Side-chain swaps in a minibinder against a Thermus VapC45 protein

The target was the VapC45 PIN like domain-containing protein from Thermus.

Target sequence: MSPVFFCDRNLGKGFGQKLRELGLAVELHDDHFAPDVSDEDLLRVVASRGWVVLTLDKRMRYRQEEKAAILRYRAGVILFPFPKNPQKGWLLVLASEFYQAQPQVQDFLQKTPPPFVARLRVDQSKSGRKRYRMEAIPLR

Starting binder sequence: GYENLSEEQRAELAQLRRNLSDQKGYVKALKVIIAANEESESQMAFQKRELAEKKAEAVETKRQIKELLAQ

Folding the sequences together gives this model.
Amino acid sequence: MSPVFFCDRNLGKGFGQKLRELGLAVELHDDHFAPDVSDEDLLRVVASRGWVVLTLDKRMRYRQEEKAAILRYRAGVILFPFPKNPQKGWLLVLASEFYQAQPQVQDFLQKTPPPFVARLRVDQSKSGRKRYRMEAIPLR
Amino acid sequence: GYENLSEEQRAELAQLRRNLSDQKGYVKALKVIIAANEESESQMAFQKRELAEKKAEAVETKRQIKELLAQ
């Protein structure tokens, strides 16, 4: 069964639209929620639909409350790093990298049912080729 | 300074520095998105609010570091 990815608002509309163009099943924040939806209500709804949340890695390192909500609602969350030296279009590059990482993402999802939080890692080999892996983050 | 901090205070300092590094990184990333001006007005407004909030968080984190090191 193909996963459905839900793009959090901080990724913007262009990110999710790029993924749709590449053939992924994607849901966008603004199609489902008003701007003032609470984080808790959003997570509960998205998790109940079995959608995997895509978001930037800006919060999960700092807050136990967010980890607790992920556990409570049995949510699946994939975190994307932001670049150290961001260039114009870095979100669209990230979308392309996520698409290229789909074999690793699909393998992770098959082996790891919700709840989870995982970070997409992009490593470069000595030859400069990109390698992708999923790094699970402890919830407890 | 640093040499005057307890082990617990040194751990607090390390955490504050990690927070500041992450806050600065996100600020840089948001500025690039905003400057590109390729999202809807609603999305750009959201990103500008996020930028302002993260800048304010960074200012407070810097203040806490300075206060801790002034002991």

Every structure and every effect on binding described here was predicted by computer, and none was measured.

The first round made the swap D22T in the binder's first helix, and predicted affinity was essentially unchanged. The aspartate had only grazed target F82, whereas threonine lay against target K58, R59 and F82. The added contact brought no clear benefit, so the starting sequence remained the working design.

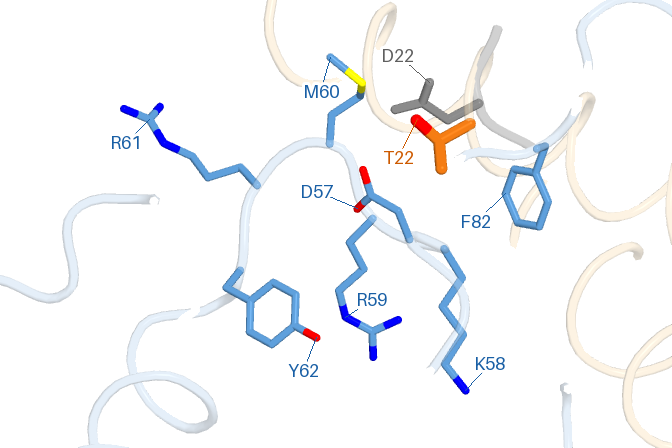
D22T near target K58, R59 and F82, with the old side chain in gray, the new one in orange and target residues in blue. Dashes in these pictures mark polar contacts in a single prediction; a bond that most other predictions lack is treated as absent in the text.

With A29M, farther along the same helix, predicted affinity fell steeply. The alanine had rested against target W90 and hydrogen bonded to it through the backbone. With methionine, the binder could not be placed reliably on the target. A helix lying so close to a tryptophan probably left little room for a long side chain, and A29 stayed.

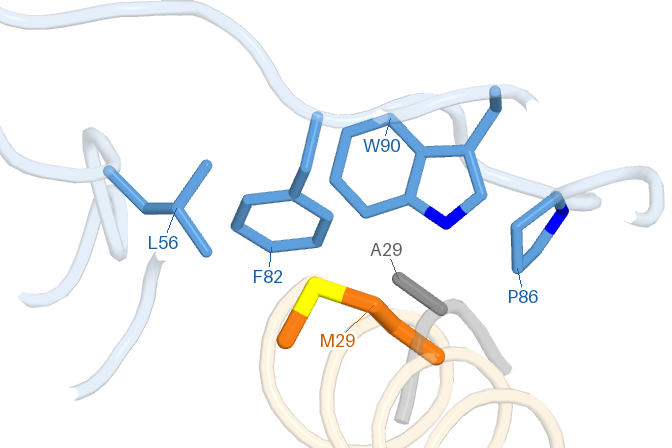
A29M with target L56, F82, P86 and W90.

Round three tried F46Q in the second helix, and predicted affinity was far lower. The phenylalanine had leaned on target R9 and N10, while the glutamine variant gave no dependable model of the complex. A flexible amide was presumably a poor substitute for the ring's broad, flat surface, and the swap was dropped.

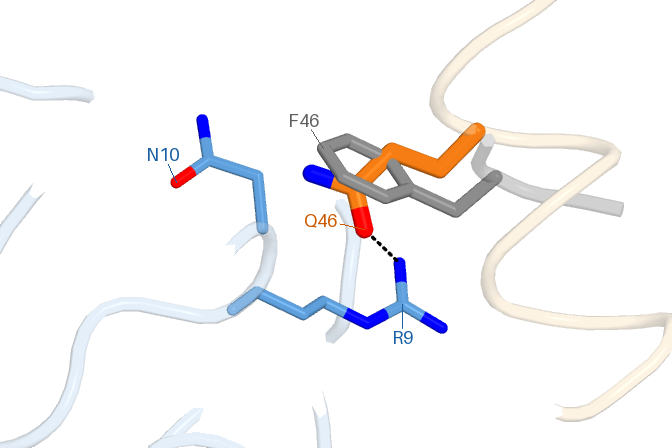
F46Q beside target R9 and N10.

Next came A29I, which was far inferior to the working design by the score. Where alanine had fitted against target W90, isoleucine left the binder's position uncertain. Both a branched and an unbranched hydrophobic residue had now fared badly here, suggesting that size was the obstacle. Alanine was retained.

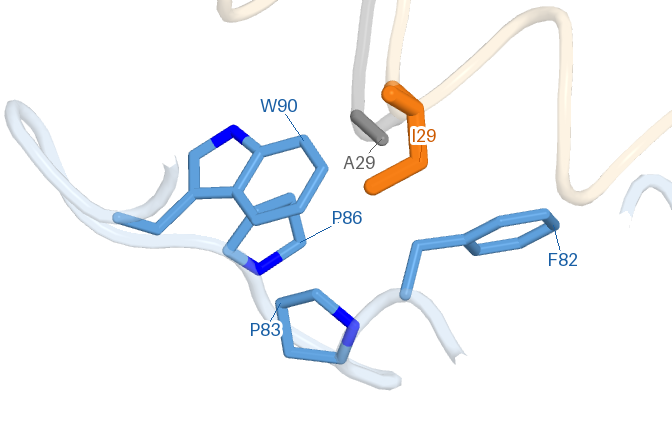
A29I among target F82, P83, P86 and W90.

The swap A36G, near the end of the first helix, left predicted affinity about level. Alanine had touched target K88, and glycine made no lasting contact with the target. The methyl group therefore seemed to contribute little, but removing it offered no advantage, and the working design kept A36.

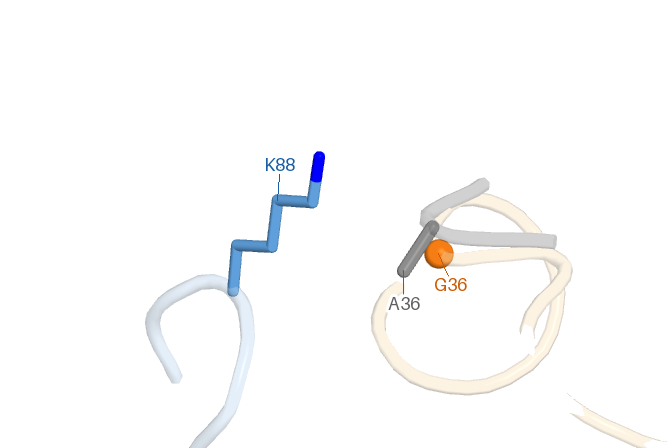
A36G next to target K88.

In round six, R18W in the first helix raised predicted affinity. The arginine had found no stable partner on the target, but tryptophan settled against target K58, R61 and Y62. Binder D22 also gained packing and a salt bridge with target K58, and binder Y26 reached target D57. An indole can lie along the hydrocarbon stems of lysine and arginine, so the swap plausibly added buried surface while removing a positive charge from a basic neighborhood. W18 joined the working design.

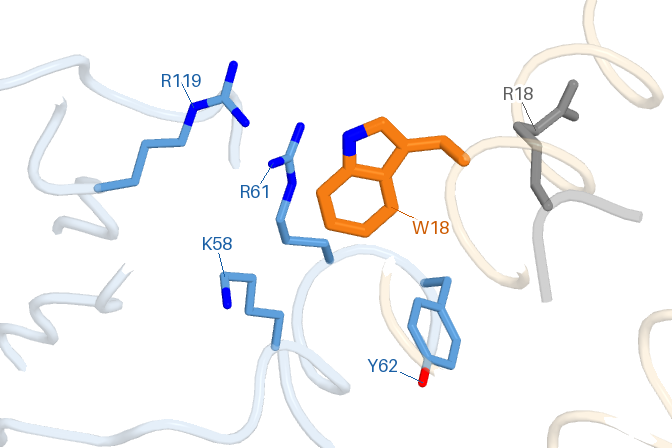
R18W with target K58, R61, Y62 and R119.

On that background, V32Y was expected to reduce affinity severely. This first-helix valine had nestled against target P86, Q87 and W90, and with tyrosine no trustworthy binding arrangement emerged. The ring was probably too large for the space, so valine stayed.

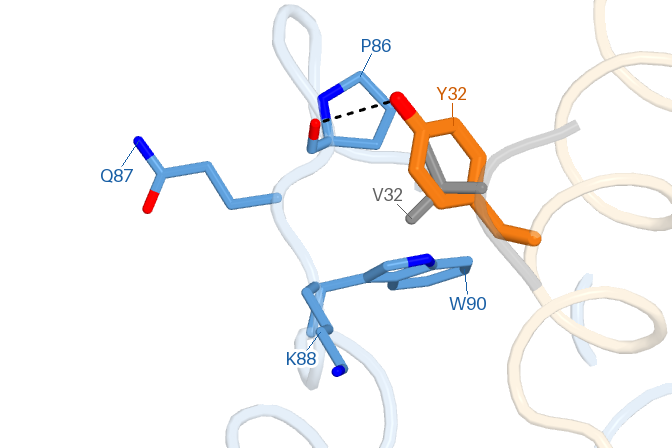
V32Y near target P86, Q87, K88 and W90.

Predicted affinity rose in round eight with Q47R, in the second helix. Glutamine had only brushed target N10 and G12, whereas arginine lay against N10 and hydrogen bonded to its backbone. Its greater reach likely brought a donor within range of the main chain. Binder Q43 also gained a hydrogen bond to target R9, although binder E39 let go of target G12 and K13, and binder Y26 of target D57. R47 was carried forward with W18.

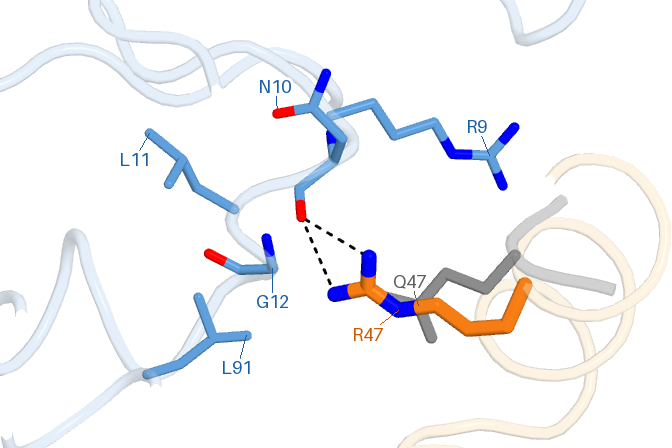
Q47R alongside target R9, N10, L11 and G12.

The ninth round introduced F46R, and predicted affinity fell sharply. Phenylalanine had covered both target R9 and N10; arginine met only R9, setting one positive charge beside another. Repulsion and poorer packing were the likely costs. At a distance, binder W18 also lost contact with target K58 and R61. The swap was discarded.

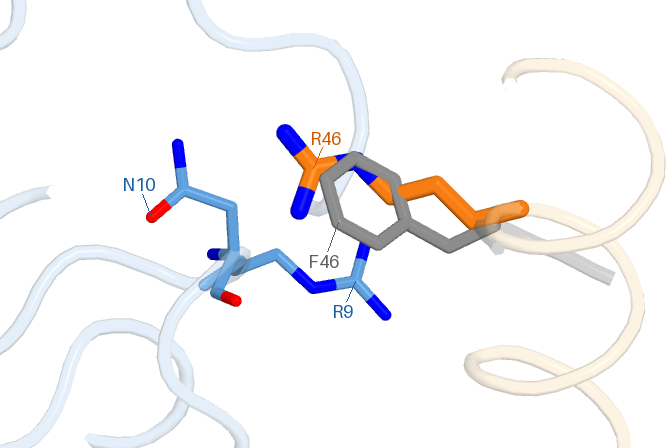
F46R with target R9 and N10.

V32E gave lower predicted affinity than the working design. Glutamate preserved the valine's contacts with target P86, Q87 and W90 and added hydrogen bonds to W90 and the backbone of K88. Those bonds may not have repaid the cost of stripping water from a carboxylate, and binder W18 and D22 also lost their packing against target K58. Valine was kept, despite making fewer interactions.

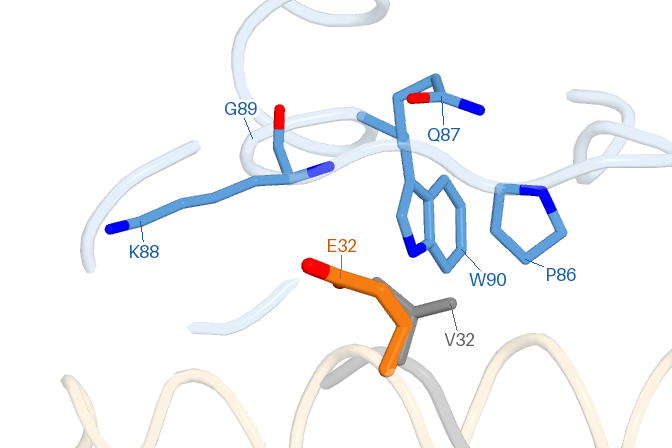
V32E among target P86, Q87, K88 and W90.

In round eleven, R47L proved far inferior by the score. Arginine had reached the backbone of target N10, but a leucine side chain cannot donate a hydrogen bond, and this one had no persistent contact with the target. Binder W18 and D22 also came away from target K58. Salt bridges gained elsewhere apparently did not compensate, and R47 remained.

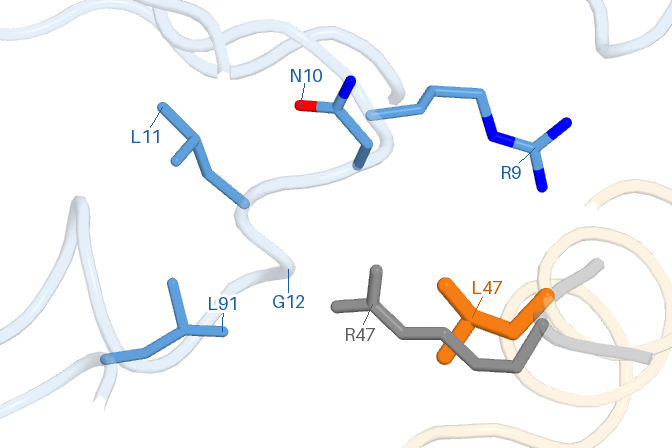
R47L near target R9, N10, G12 and L91.

The swap A36I lowered predicted affinity by a wide margin. In the working design, alanine only skimmed target K88, while isoleucine engaged target P86, Q87 and K88. The binder shifted as a whole, however, and its W18 and D22 lost hold of target K58. The bulkier residue may have levered the helix out of its favored position, and it was not adopted.

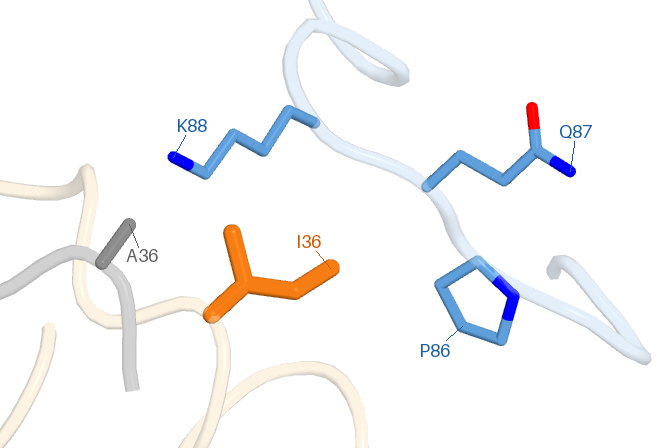
A36I beside target P86, Q87 and K88.

With F46E in round thirteen, predicted affinity was much lower. Glutamate might seem a natural partner for target R9, yet it scarcely met that residue, formed no salt bridge and lost the ring's contact with target N10. Neutral, positive and negative replacements had all done poorly, which pointed to the phenylalanine's packing surface as the valuable feature. F46 stayed.

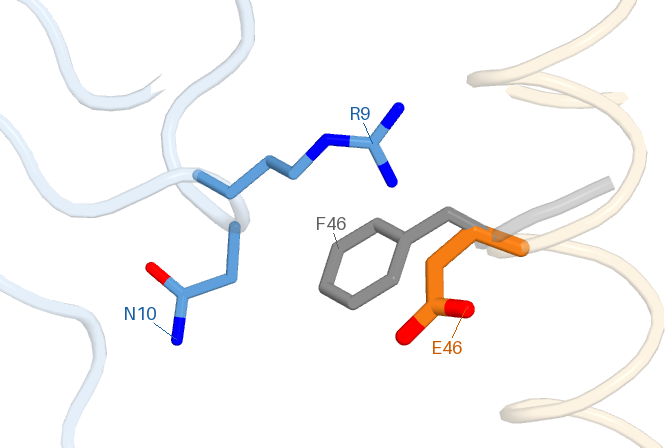
F46E next to target R9 and N10.

Q15E, in the first helix, was expected to enhance affinity. Glutamine had rested on target Y62, and glutamate traded that contact for a salt bridge with target R61. Nearby, binder N19 gained a hydrogen bond to the same arginine, binder W18 reached target R119, and binder D22 met target F82. A negative charge seemed to suit this basic patch and may have helped seat the neighboring helical turns. E15 entered the working design alongside W18 and R47.

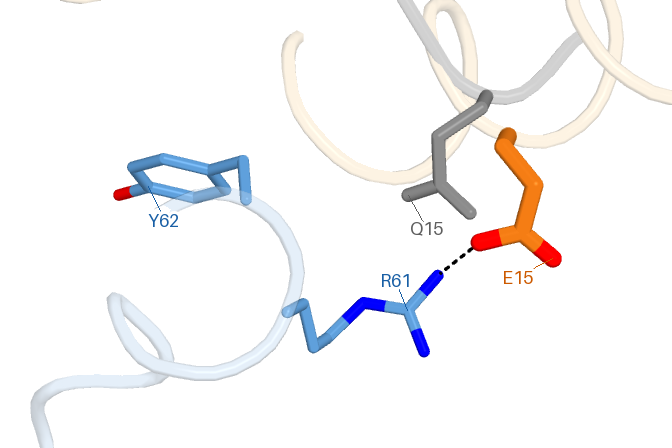
Q15E with target R61 and Y62.

Predicted affinity fell with A36L in round fifteen. Leucine made fuller contact with target K88 than alanine had, but binder V32 parted from target Q87, and binder E50 came near the similarly charged target D57. As with isoleucine, extra bulk here appeared to unsettle other parts of the interface, so alanine was retained.

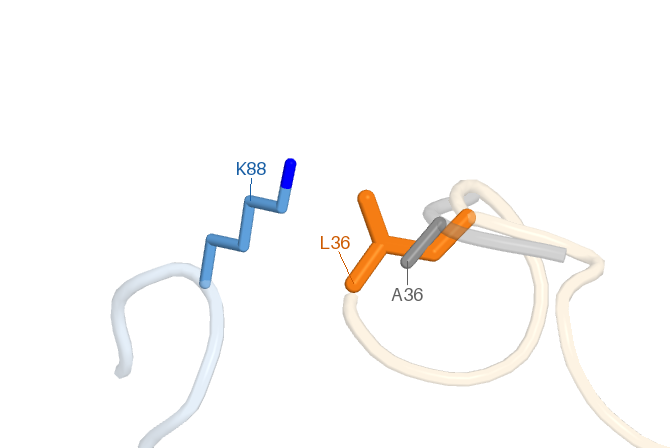
A36L beside target K88.

Round sixteen tested R47A, and predicted affinity dropped a long way. Alanine lost the hydrogen bond to the backbone of target N10 and found nothing in its place. Binder W18 also separated from target K58 and R119, and binder N19 from target R61. Together with the leucine result, this suggested that the arginine helped hold the whole binder in position. It was kept.

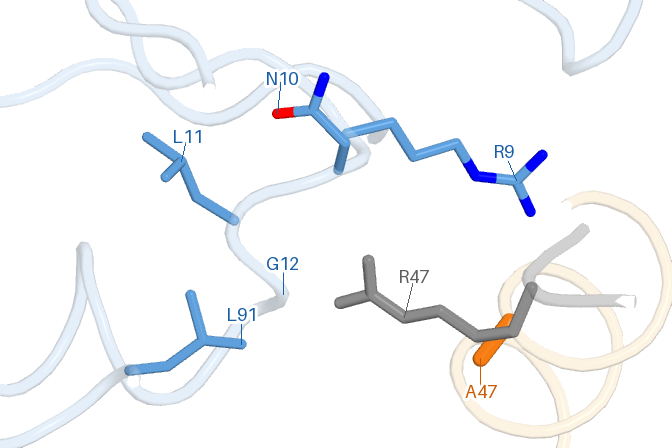
R47A with target R9, N10, L11 and G12.

The best design overall carried Q15E, R18W and Q47R. Its predicted affinity was far higher than that of the starting binder, and its interface was modelled with confidence.

Final binder sequence: GYENLSEEQRAELAELRWNLSDQKGYVKALKVIIAANEESESQMAFRKRELAEKKAEAVETKRQIKELLAQ

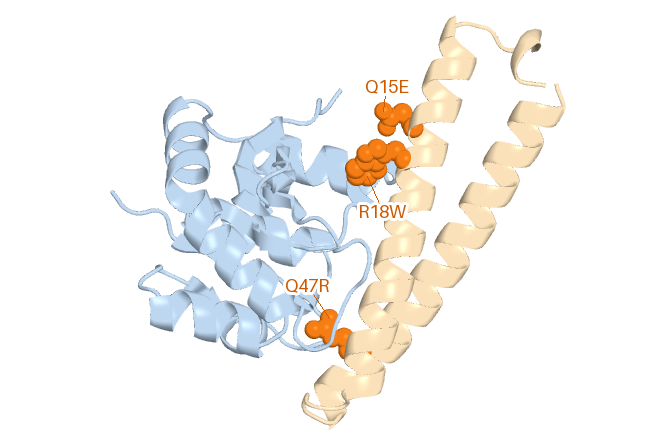
The whole final complex, with the target in pale blue, the binder in pale orange and the side chains changed by Q15E, R18W and Q47R as orange spheres.

The predictions favored a binder that engaged three parts of this target. At the basic patch around target K58 and R61, they preferred a large aromatic at binder position 18 and an acid at 15, supported by binder N19 and D22, though threonine served about as well at 22. Around target P86 and W90, they favored a close nonpolar fit, with alanine at binder position 29 and compact valine at 32, flanked by the untested binder residues Y26 and I33. At target R9 and N10, they called for phenylalanine at binder position 46 and a long hydrogen bond donor, arginine, at 47.

The changes to avoid in the binder, by these predictions, were added bulk at 29 or 36, a large ring or an acid at 32, polar or charged replacements at 46, and nonpolar ones at 47. Extra local contact was a poor guide by itself, since several swaps gained it while disturbing the fit elsewhere, and their predicted affinity was lower.